The target is a thioredoxin from the bacterial family Paenibacillaceae, one of the small proteins known for thiol-disulfide exchange. The binder is an antibody Fv, with residues numbered sequentially along each chain.

Target: MLQEWKKEENDFVALYFYTPLCGTCKVGERMLEVVQVALPEVKIYKVNINLHVEWAHEWKIESVPCLVVVKGGKVVEKRYAMQSVGHLYELLKEKLG

Starting design: VH: DVQLQESGPSLVKPSQTLSLTCSVTGDSIDRDDWSWIRKFPGNRLEYMGYVEDDGEADYNPSLKSRISITRDTSKNQYYLDLNSVTTEDTATYYCANAAFDYWGQGTLVTVSA VL: DIVLTQSPATLSVTPGNSVSLSCRASQSVISFLHWYQQKSHESPRLLIKYASSRESGIPSRFRGRGRGTRFRLSINSVETEDFGMYFCQQVLQDPLTFGGGTKLEIK

Here is the predicted structure of the unmutated complex.
Amino acid sequence: MLQEWKKEENDFVALYFYTPLCGTCKVGERMLEVVQVALPEVKIYKVNINLHVEWAHEWKIESVPCLVVVKGGKVVEKRYAMQSVGHLYELLKEKLG
Amino acid sequence: DVQLQESGPSLVKPSQTLSLTCSVTGDSIDRDDWSWIRKFPGNRLEYMGYVEDDGEADYNPSLKSRISITRDTSKNQYYLDLNSVTTEDTATYYCANAAFDYWGQGTLVTVSA
Amino acid sequence: DIVLTQSPATLSVTPGNSVSLSCRASQSVISFLHWYQQKSHESPRLLIKYASSRESGIPSRFRGRGRGTRFRLSINSVETEDFGMYFCQQVLQDPLTFGGGTKLEIK
Repeated sequence: MLQEWKKEENDFVALYFYTPLCGTCKVGERMLEVVQVALPEVKIYKVNINLHVEWAHEWKIESVPCLVVVKGGKVVEKRYAMQSVGHLYELLKEKLG
Repeated sequence: DVQLQESGPSLVKPSQTLSLTCSVTGDSIDRDDWSWIRKFPGNRLEYMGYVEDDGEADYNPSLKSRISITRDTSKNQYYLDLNSVTTEDTATYYCANAAFDYWGQGTLVTVSA
Repeated sequence: DIVLTQSPATLSVTPGNSVSLSCRASQSVISFLHWYQQKSHESPRLLIKYASSRESGIPSRFRGRGRGTRFRLSINSVETEDFGMYFCQQVLQDPLTFGGGTKLEIK
């Protein structure tokens, strides 16, 4: 299970923005759980937008699910389409460097 | 196809607990989050809360002191308990899934002495 | 709580004409606004998610638009099956809230 993000500072983090009442969010979370096992060096967290409305405004999240990758304090990827486990794996591996 | 059906009493006395059941067919309740919504006379809708696929629940703060949403995976059912009801709790109660794309038919519950 | 105000309360229309229903939020909900239809003696039906995304199976005559605090649902060439109640719902901030509804009725 992905952990809720506790706003700790990380050099590289993937943030999965979701709401509890979102069917497609469950599918994307399960894909990222598989990716987390395959890439244990990547920190993947989930963020409940209903509890963090300020983040939705700040990061301009327009719908859920939304994956945001932060590297060195900067957003390097924001996407709304999760596509597949393989696609997410390659994305995160590429961004990790 | 997923189908939801509410069941329970249509009449409840003030100060009692309103207890409703949502029976789910076509999918396992372990695979989604499940919510309760009610519609008051005059067409006002209120979101009440939900139970997650792992059994954890979250509630509208206005109801938090008197609401409980639980589930029984062996029966593929989830439940609403609303304590200490008043006539202001008279409403049609709906169950629905997380995306609100499957709703039950609704059941009218009247709270009257 | 975020209050959603729908207007008009009732909208009378002759089939074949087009209408636009309004939903105004007390504070920005970005695009986290859904639209529902509810016909007499039926449960609500999800029409539009995230301001503008039509749910599967919803006719293209239904269109949502808006962002922030102002949202509209348009129905081009109203059909007889379209009469009923329409509700907006914000899904950004707990507690999730609904508008008071607009009744679409035959003129």

The site spans loops and helices. The heavy chain meets target Pro20, Leu21 and Lys26, while the light chain covers target Ile49, Asn50, Val53, Ala56, His57 and the loop from Ile61 to Val64. All structures and outcomes here are computed predictions, plausible but untested by experiment. Each candidate is built on the baseline, the best design so far, and compared with it.

## Candidate 1: heavy Tyr50 and Ala99

The heavy chain gets methionine in place of Tyr50 and threonine in place of Ala99. The tyrosine rests against target Pro20 and Leu21, and the alanine grazes Leu21 and Gly23. The predicted effect is negative.

Methionine keeps the same partners, threonine makes only glancing contact, and light Leu96 now reaches target Leu21. A flexible chain may cover this patch less well than a flat ring, but either mutation could be responsible.

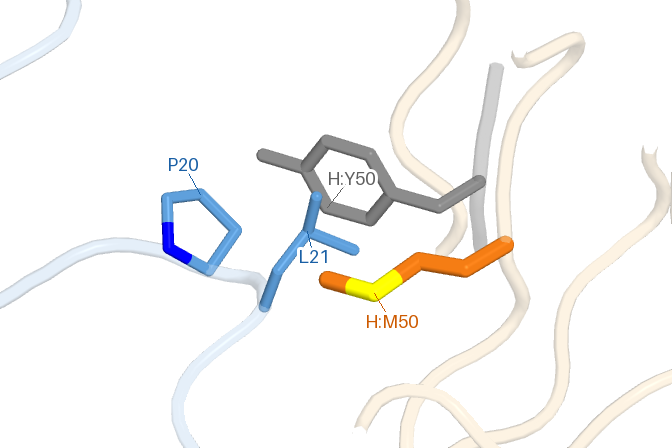
Methionine (new, orange) in place of heavy Tyr50 (old, gray), beside target Pro20 and Leu21 (blue). Dashes in these pictures mark polar contacts in a single prediction; the discussion ignores those that don't recur across predictions.

## Candidate 2: light Phe32 and Tyr50

This candidate has alanine in place of light Phe32 and serine in place of light Tyr50. The phenylalanine lies against target Ile49 and Ile61 through Val64, and the tyrosine against Ser63 and Val64. Together the mutations have a strongly negative predicted effect.

No reliable bound arrangement emerges. Removing both rings probably strips away much of the surface that fits this loop.

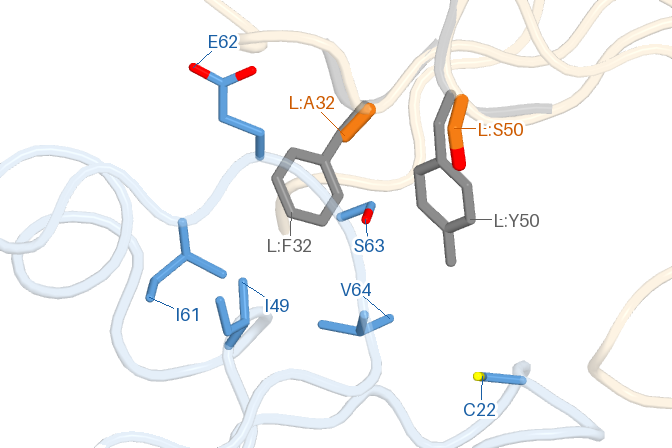
Alanine and serine in place of light Phe32 and Tyr50, overlaid on the baseline pose near target Ile49 and Ile61 through Val64.

## Candidate 3: light Ser31

Tyrosine goes in place of light Ser31, which hydrogen-bonds to the backbone of target Glu62. The predicted effect is negative by a wide margin.

The binder can no longer be placed with confidence. Serine holds its hydroxyl close to the main chain, whereas tyrosine carries it beyond a bulky ring, so it probably cannot make the same bond and may crowd the loop.

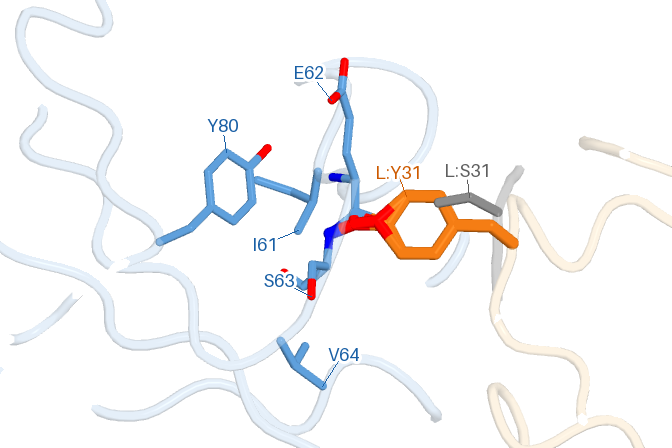
Tyrosine in place of light Ser31, with target Ile61 through Val64 and Tyr80.

## Candidate 4: light Ser28

The mutation is threonine in place of light Ser28, which only brushes target His57. Its predicted effect is negative.

Threonine touches the histidine just as faintly, so the contacts do not explain the loss.

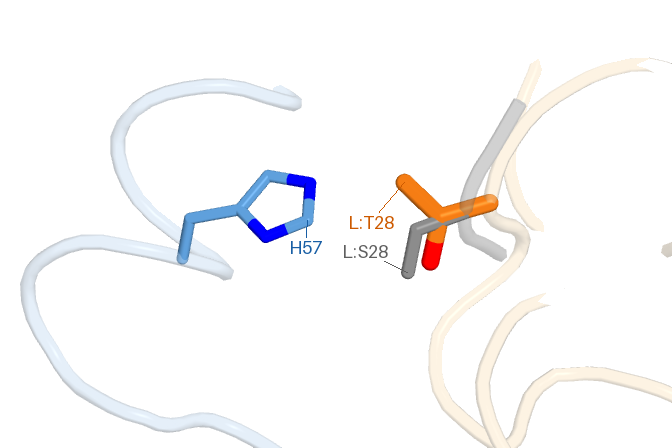
Threonine in place of light Ser28, near target His57.

## Candidate 5: light Phe32

Here tryptophan stands in place of light Phe32, the ring against target Ile49 and Ile61 through Val64. A large negative effect is predicted.

The complex has no dependable pose. Tryptophan is also aromatic, but its fused rings may be too large for a space that suits phenylalanine. Keeping a residue's chemical class does not guarantee keeping its fit.

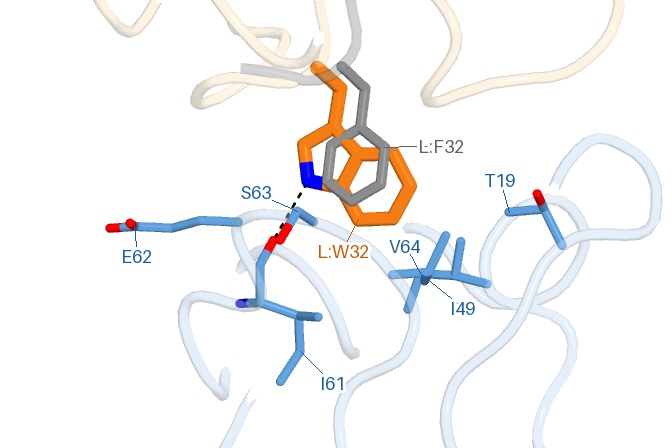
Tryptophan in place of light Phe32, with target Thr19, Ile49 and Ile61 through Val64.

## Candidate 6: heavy Tyr50 and light Ile30

Methionine in place of heavy Tyr50 is paired with leucine in place of light Ile30. The tyrosine covers target Pro20 and Leu21, and the isoleucine meets Ala56, His57 and Glu62. For the pair, the predicted effect is strongly negative.

The pose is too uncertain to read contacts from. Disturbing both chains' packing at once may leave too little to hold the binder in position.

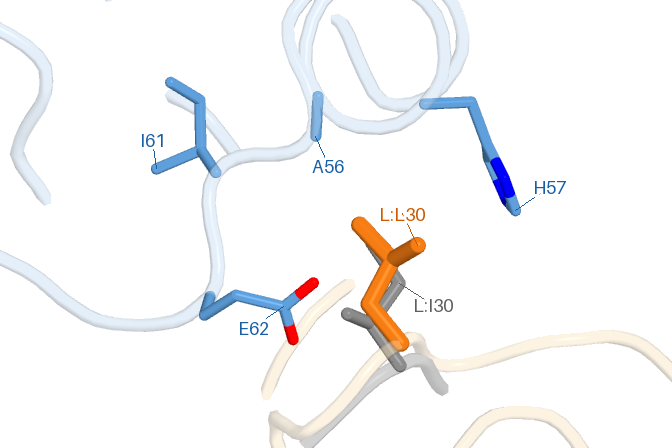
Leucine in place of light Ile30, with target Ala56, His57, Ile61 and Glu62.

## Candidate 7: heavy Ala98

Glycine goes in place of heavy Ala98, which sits against target Leu21. The predicted effect is positive, and this candidate replaces the starting design as the baseline.

Glycine itself hardly reaches Leu21, but heavy Asp33 now presses against that leucine and hydrogen-bonds to its backbone. Losing a methyl group, or gaining backbone freedom, may let the target loop settle more closely. A mutation's benefit can thus appear at another residue.

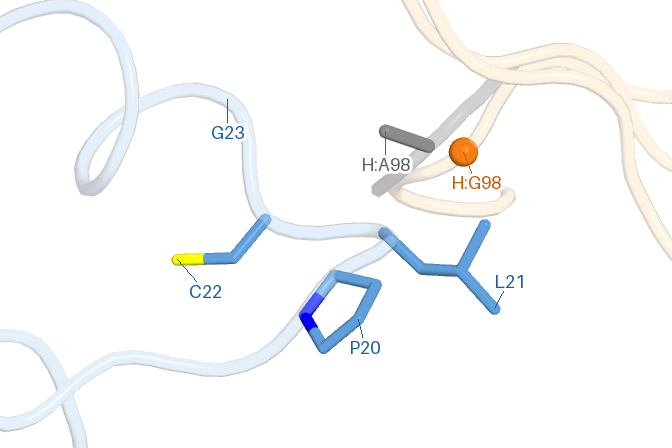
Glycine in place of heavy Ala98, beside target Pro20 through Gly23.

## Candidate 8: light Ile30

Leucine in place of light Ile30 is now the only mutation. The isoleucine touches target Ala56, His57 and Glu62. The prediction is a negative effect.

Leucine keeps Ala56 and His57 but loses Glu62. Neighboring light Ser31 now leans on Glu62 without its hydrogen bond to the backbone. Since leucine and isoleucine differ only in branching, shape probably matters here, and this may account for part of the loss in candidate 6.

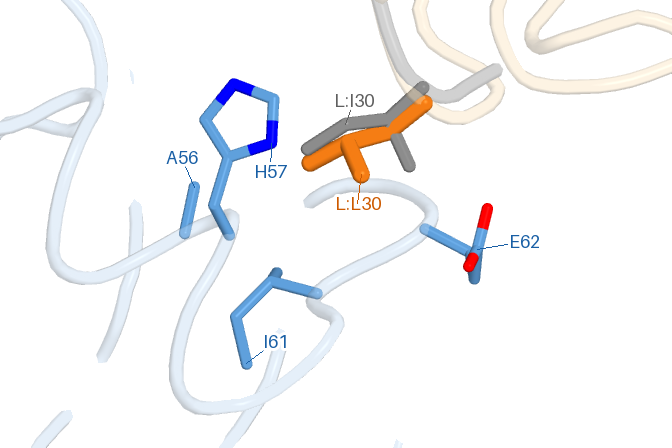
Leucine in place of light Ile30, near target Ala56, His57, Ile61 and Glu62.

## Candidate 9: light Phe32 and Tyr50

The light chain takes leucine in place of Phe32 and aspartate in place of Tyr50. Between them, the rings cover target Ile49 and Ile61 through Val64. The predicted effect is sharply negative.

Leucine retains only target Ser63, to which aspartate forms a hydrogen bond, while light Leu92 picks up Ile49. These contacts apparently cannot replace broad aromatic packing, though each mutation's share of the loss is unknown.

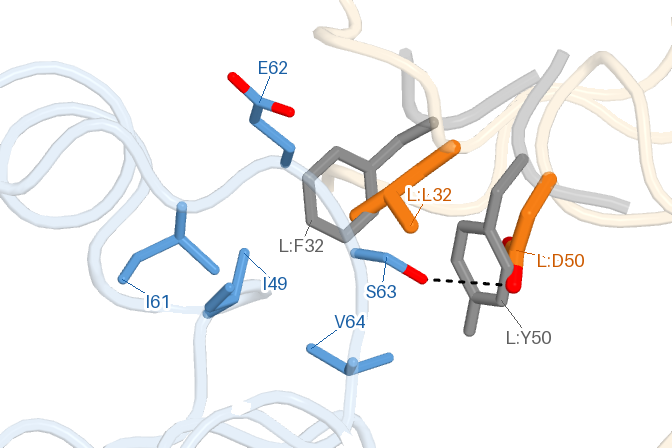
Leucine and aspartate in place of light Phe32 and Tyr50, with target Ile49 and Ile61 through Val64.

## Candidate 10: heavy Ala57 and light Asp94

Threonine in place of heavy Ala57 comes with leucine in place of light Asp94. The alanine has no lasting target contact, and in this baseline the aspartate just skims target Asn50 and Leu51. A positive effect is predicted, so both mutations join the baseline.

Leucine rests against Asn50, threonine makes no stable contact, and heavy Glu52 gains contact with target Pro20. Leucine may help because it need not shed tightly held water, as a charged group must when buried. Threonine could also act indirectly through its loop, so neither can take sole credit.

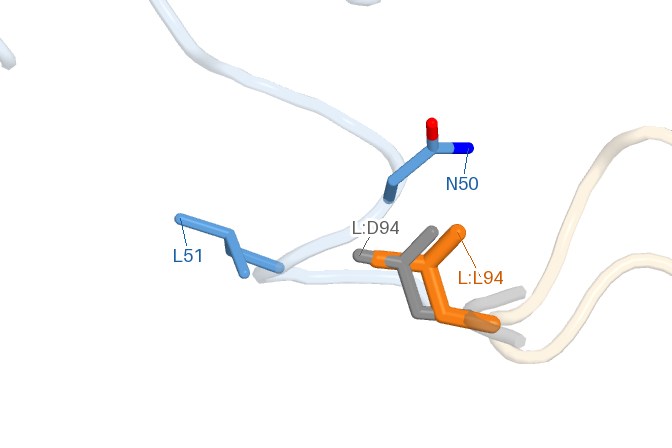
Leucine in place of light Asp94, beside target Asn50 and Leu51.

## Candidate 11: heavy Asp33

This candidate puts threonine in place of heavy Asp33. The aspartate touches target Leu21 and Lys26, hydrogen-bonding to the leucine's backbone and forming a salt bridge with the lysine. The predicted effect is positive, and the threonine is carried forward.

Threonine hydrogen-bonds to the backbone of target Pro20 and nestles against Pro20 and Leu21. Heavy Ala99 gains a backbone-to-backbone hydrogen bond with Leu21, which light Leu96 now touches too. A small side chain with both a hydroxyl and a methyl seems to suit this nonpolar loop and its available backbone. The lost salt bridge may be affordable because heavy Asp53 still pairs with Lys26.

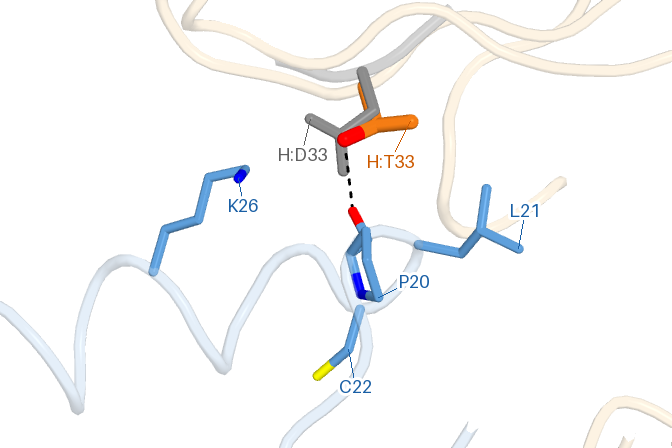
Threonine in place of heavy Asp33, with target Pro20, Leu21, Cys22 and Lys26.

## Candidate 12: light Val91

Threonine is tried in place of light Val91, whose backbone hydrogen-bonds to target Asn50. The predicted effect is about neutral, and valine stays.

The bond persists, probably because it comes from the main chain and the two side chains are similar in shape.

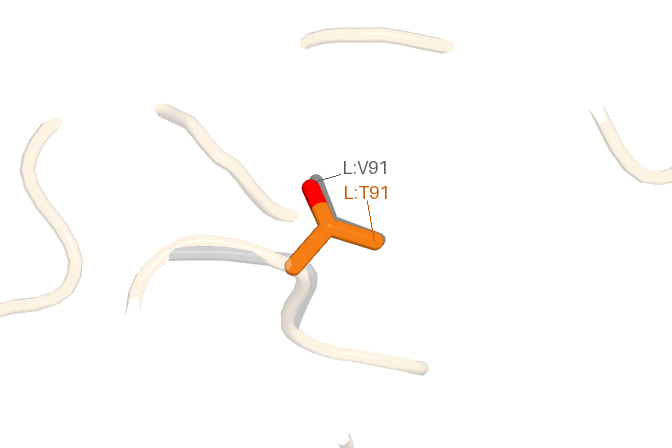
Threonine in place of light Val91, with no target residue close enough to draw.

## Candidate 13: heavy Asp58

The mutation is tyrosine in place of heavy Asp58, which has no consistent contact with the target. With a negligible predicted effect, it is not kept.

Tyrosine finds no steady partner either, which likely explains why so large a chemical change matters so little.

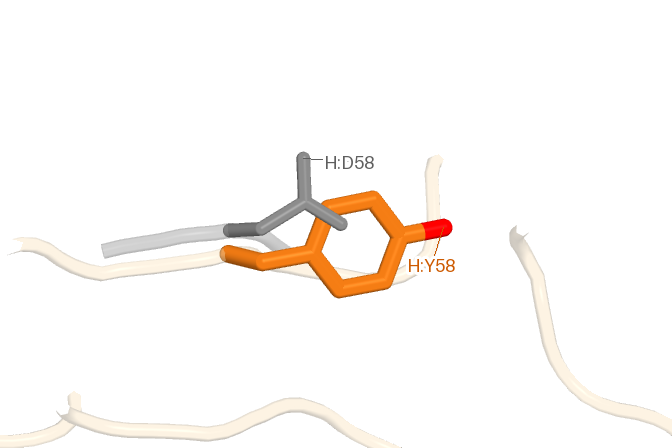
Tyrosine in place of heavy Asp58, with no target residue near enough to show.

## Candidate 14: heavy Tyr50

Phenylalanine goes in place of heavy Tyr50, the ring on target Pro20 and Leu21. The predicted effect is roughly neutral, leaving the baseline unchanged.

Phenylalanine keeps both partners, although heavy Thr33 loses its packing against Leu21. The hydroxyl appears dispensable. The methionine candidates hint that the ring matters, but each carried a second mutation.

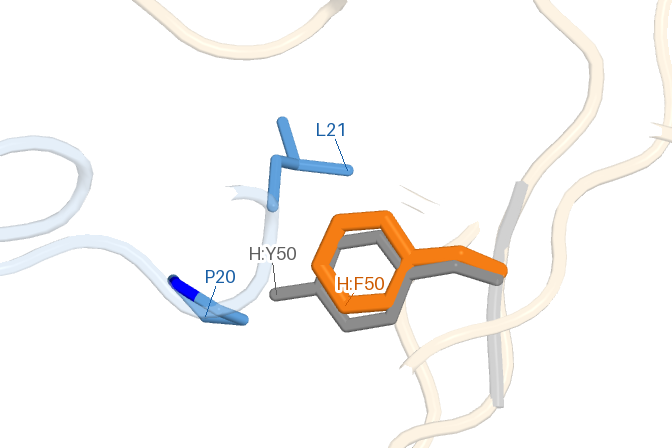
Phenylalanine in place of heavy Tyr50, beside target Pro20 and Leu21.

## Candidate 15: heavy Asp53

Here glutamate stands in place of heavy Asp53, which lies against target Lys26 in a salt bridge. Essentially no effect is predicted, and aspartate remains.

Glutamate preserves both the contact and the bridge. Lysine's flexible side chain can probably accommodate either length of acid.

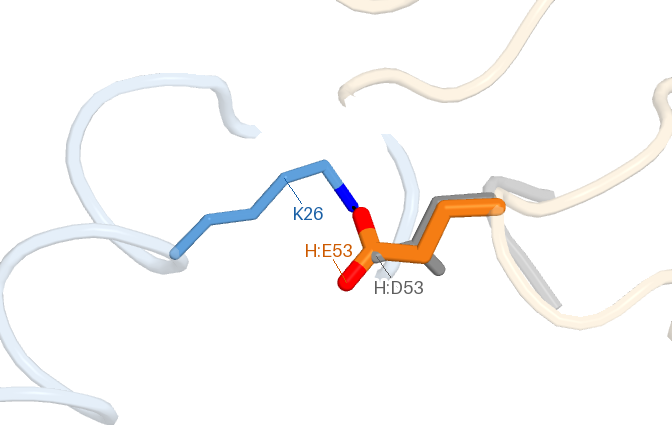
Glutamate in place of heavy Asp53, next to target Lys26.

## Candidate 16: light Ser31

Histidine goes in place of light Ser31, which in this baseline both touches target Glu62 and hydrogen-bonds to it. The predicted effect is negative, so serine is retained.

Histidine still touches Glu62 but loses the hydrogen bond. As with tyrosine, a bulky ring probably cannot put a polar group where serine does.

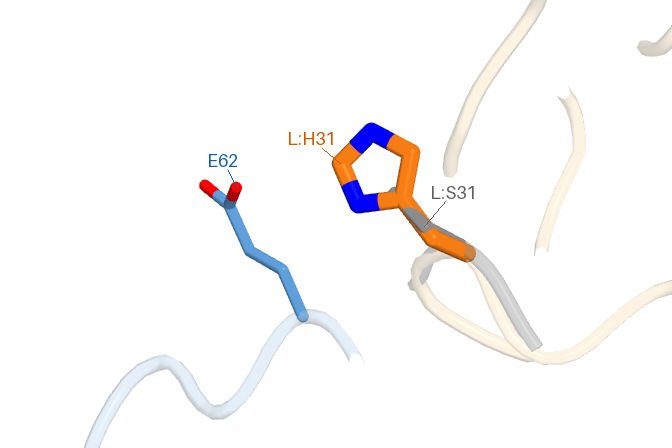
Histidine in place of light Ser31, beside target Glu62.

## The best design

Candidate 11 is the best overall, and is predicted to be far better than the start. Its heavy chain carries threonine in place of both Asp33 and Ala57 and glycine in place of Ala98, and its light chain has leucine in place of Asp94.

Final design: VH: DVQLQESGPSLVKPSQTLSLTCSVTGDSIDRDTWSWIRKFPGNRLEYMGYVEDDGETDYNPSLKSRISITRDTSKNQYYLDLNSVTTEDTATYYCANGAFDYWGQGTLVTVSA VL: DIVLTQSPATLSVTPGNSVSLSCRASQSVISFLHWYQQKSHESPRLLIKYASSRESGIPSRFRGRGRGTRFRLSINSVETEDFGMYFCQQVLQLPLTFGGGTKLEIK

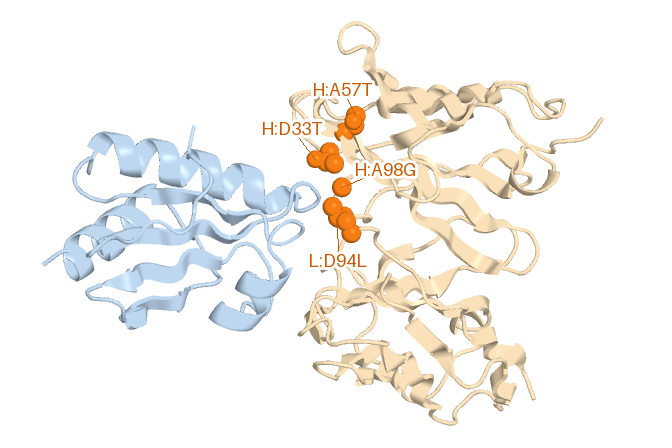
The whole final complex, with the target pale blue, the binder pale orange and the side chains that differ from the start as orange spheres.

## What this target wants

Around target Pro20 and Leu21, the predictions favor close packing and hydrogen bonds to the backbone. That means threonine at heavy 33, glycine at heavy 98, and tyrosine or phenylalanine at heavy 50, supported by heavy Phe100, light Leu96 and the backbone of heavy Ala99. Either acid at heavy 53 serves target Lys26.

Target Asn50 is held by the backbone of light 91 and 92. Leucine at light 94 is favored beside it, though it is tested only together with threonine at heavy 57.

Along target Ile61 to Val64, the predictions favor the original light-chain residues: isoleucine at 30, a small hydrogen-bonding serine at 31 and phenylalanine at 32. Light Tyr50, changed only alongside Phe32, adds packing, and light Arg67, never varied, pairs with target Glu62. The changes to avoid are bulky rings at light 31, a larger ring at light 32, loss of the aromatic pair at light 32 and 50, and even the modest swaps to leucine at light 30 or threonine at light 28.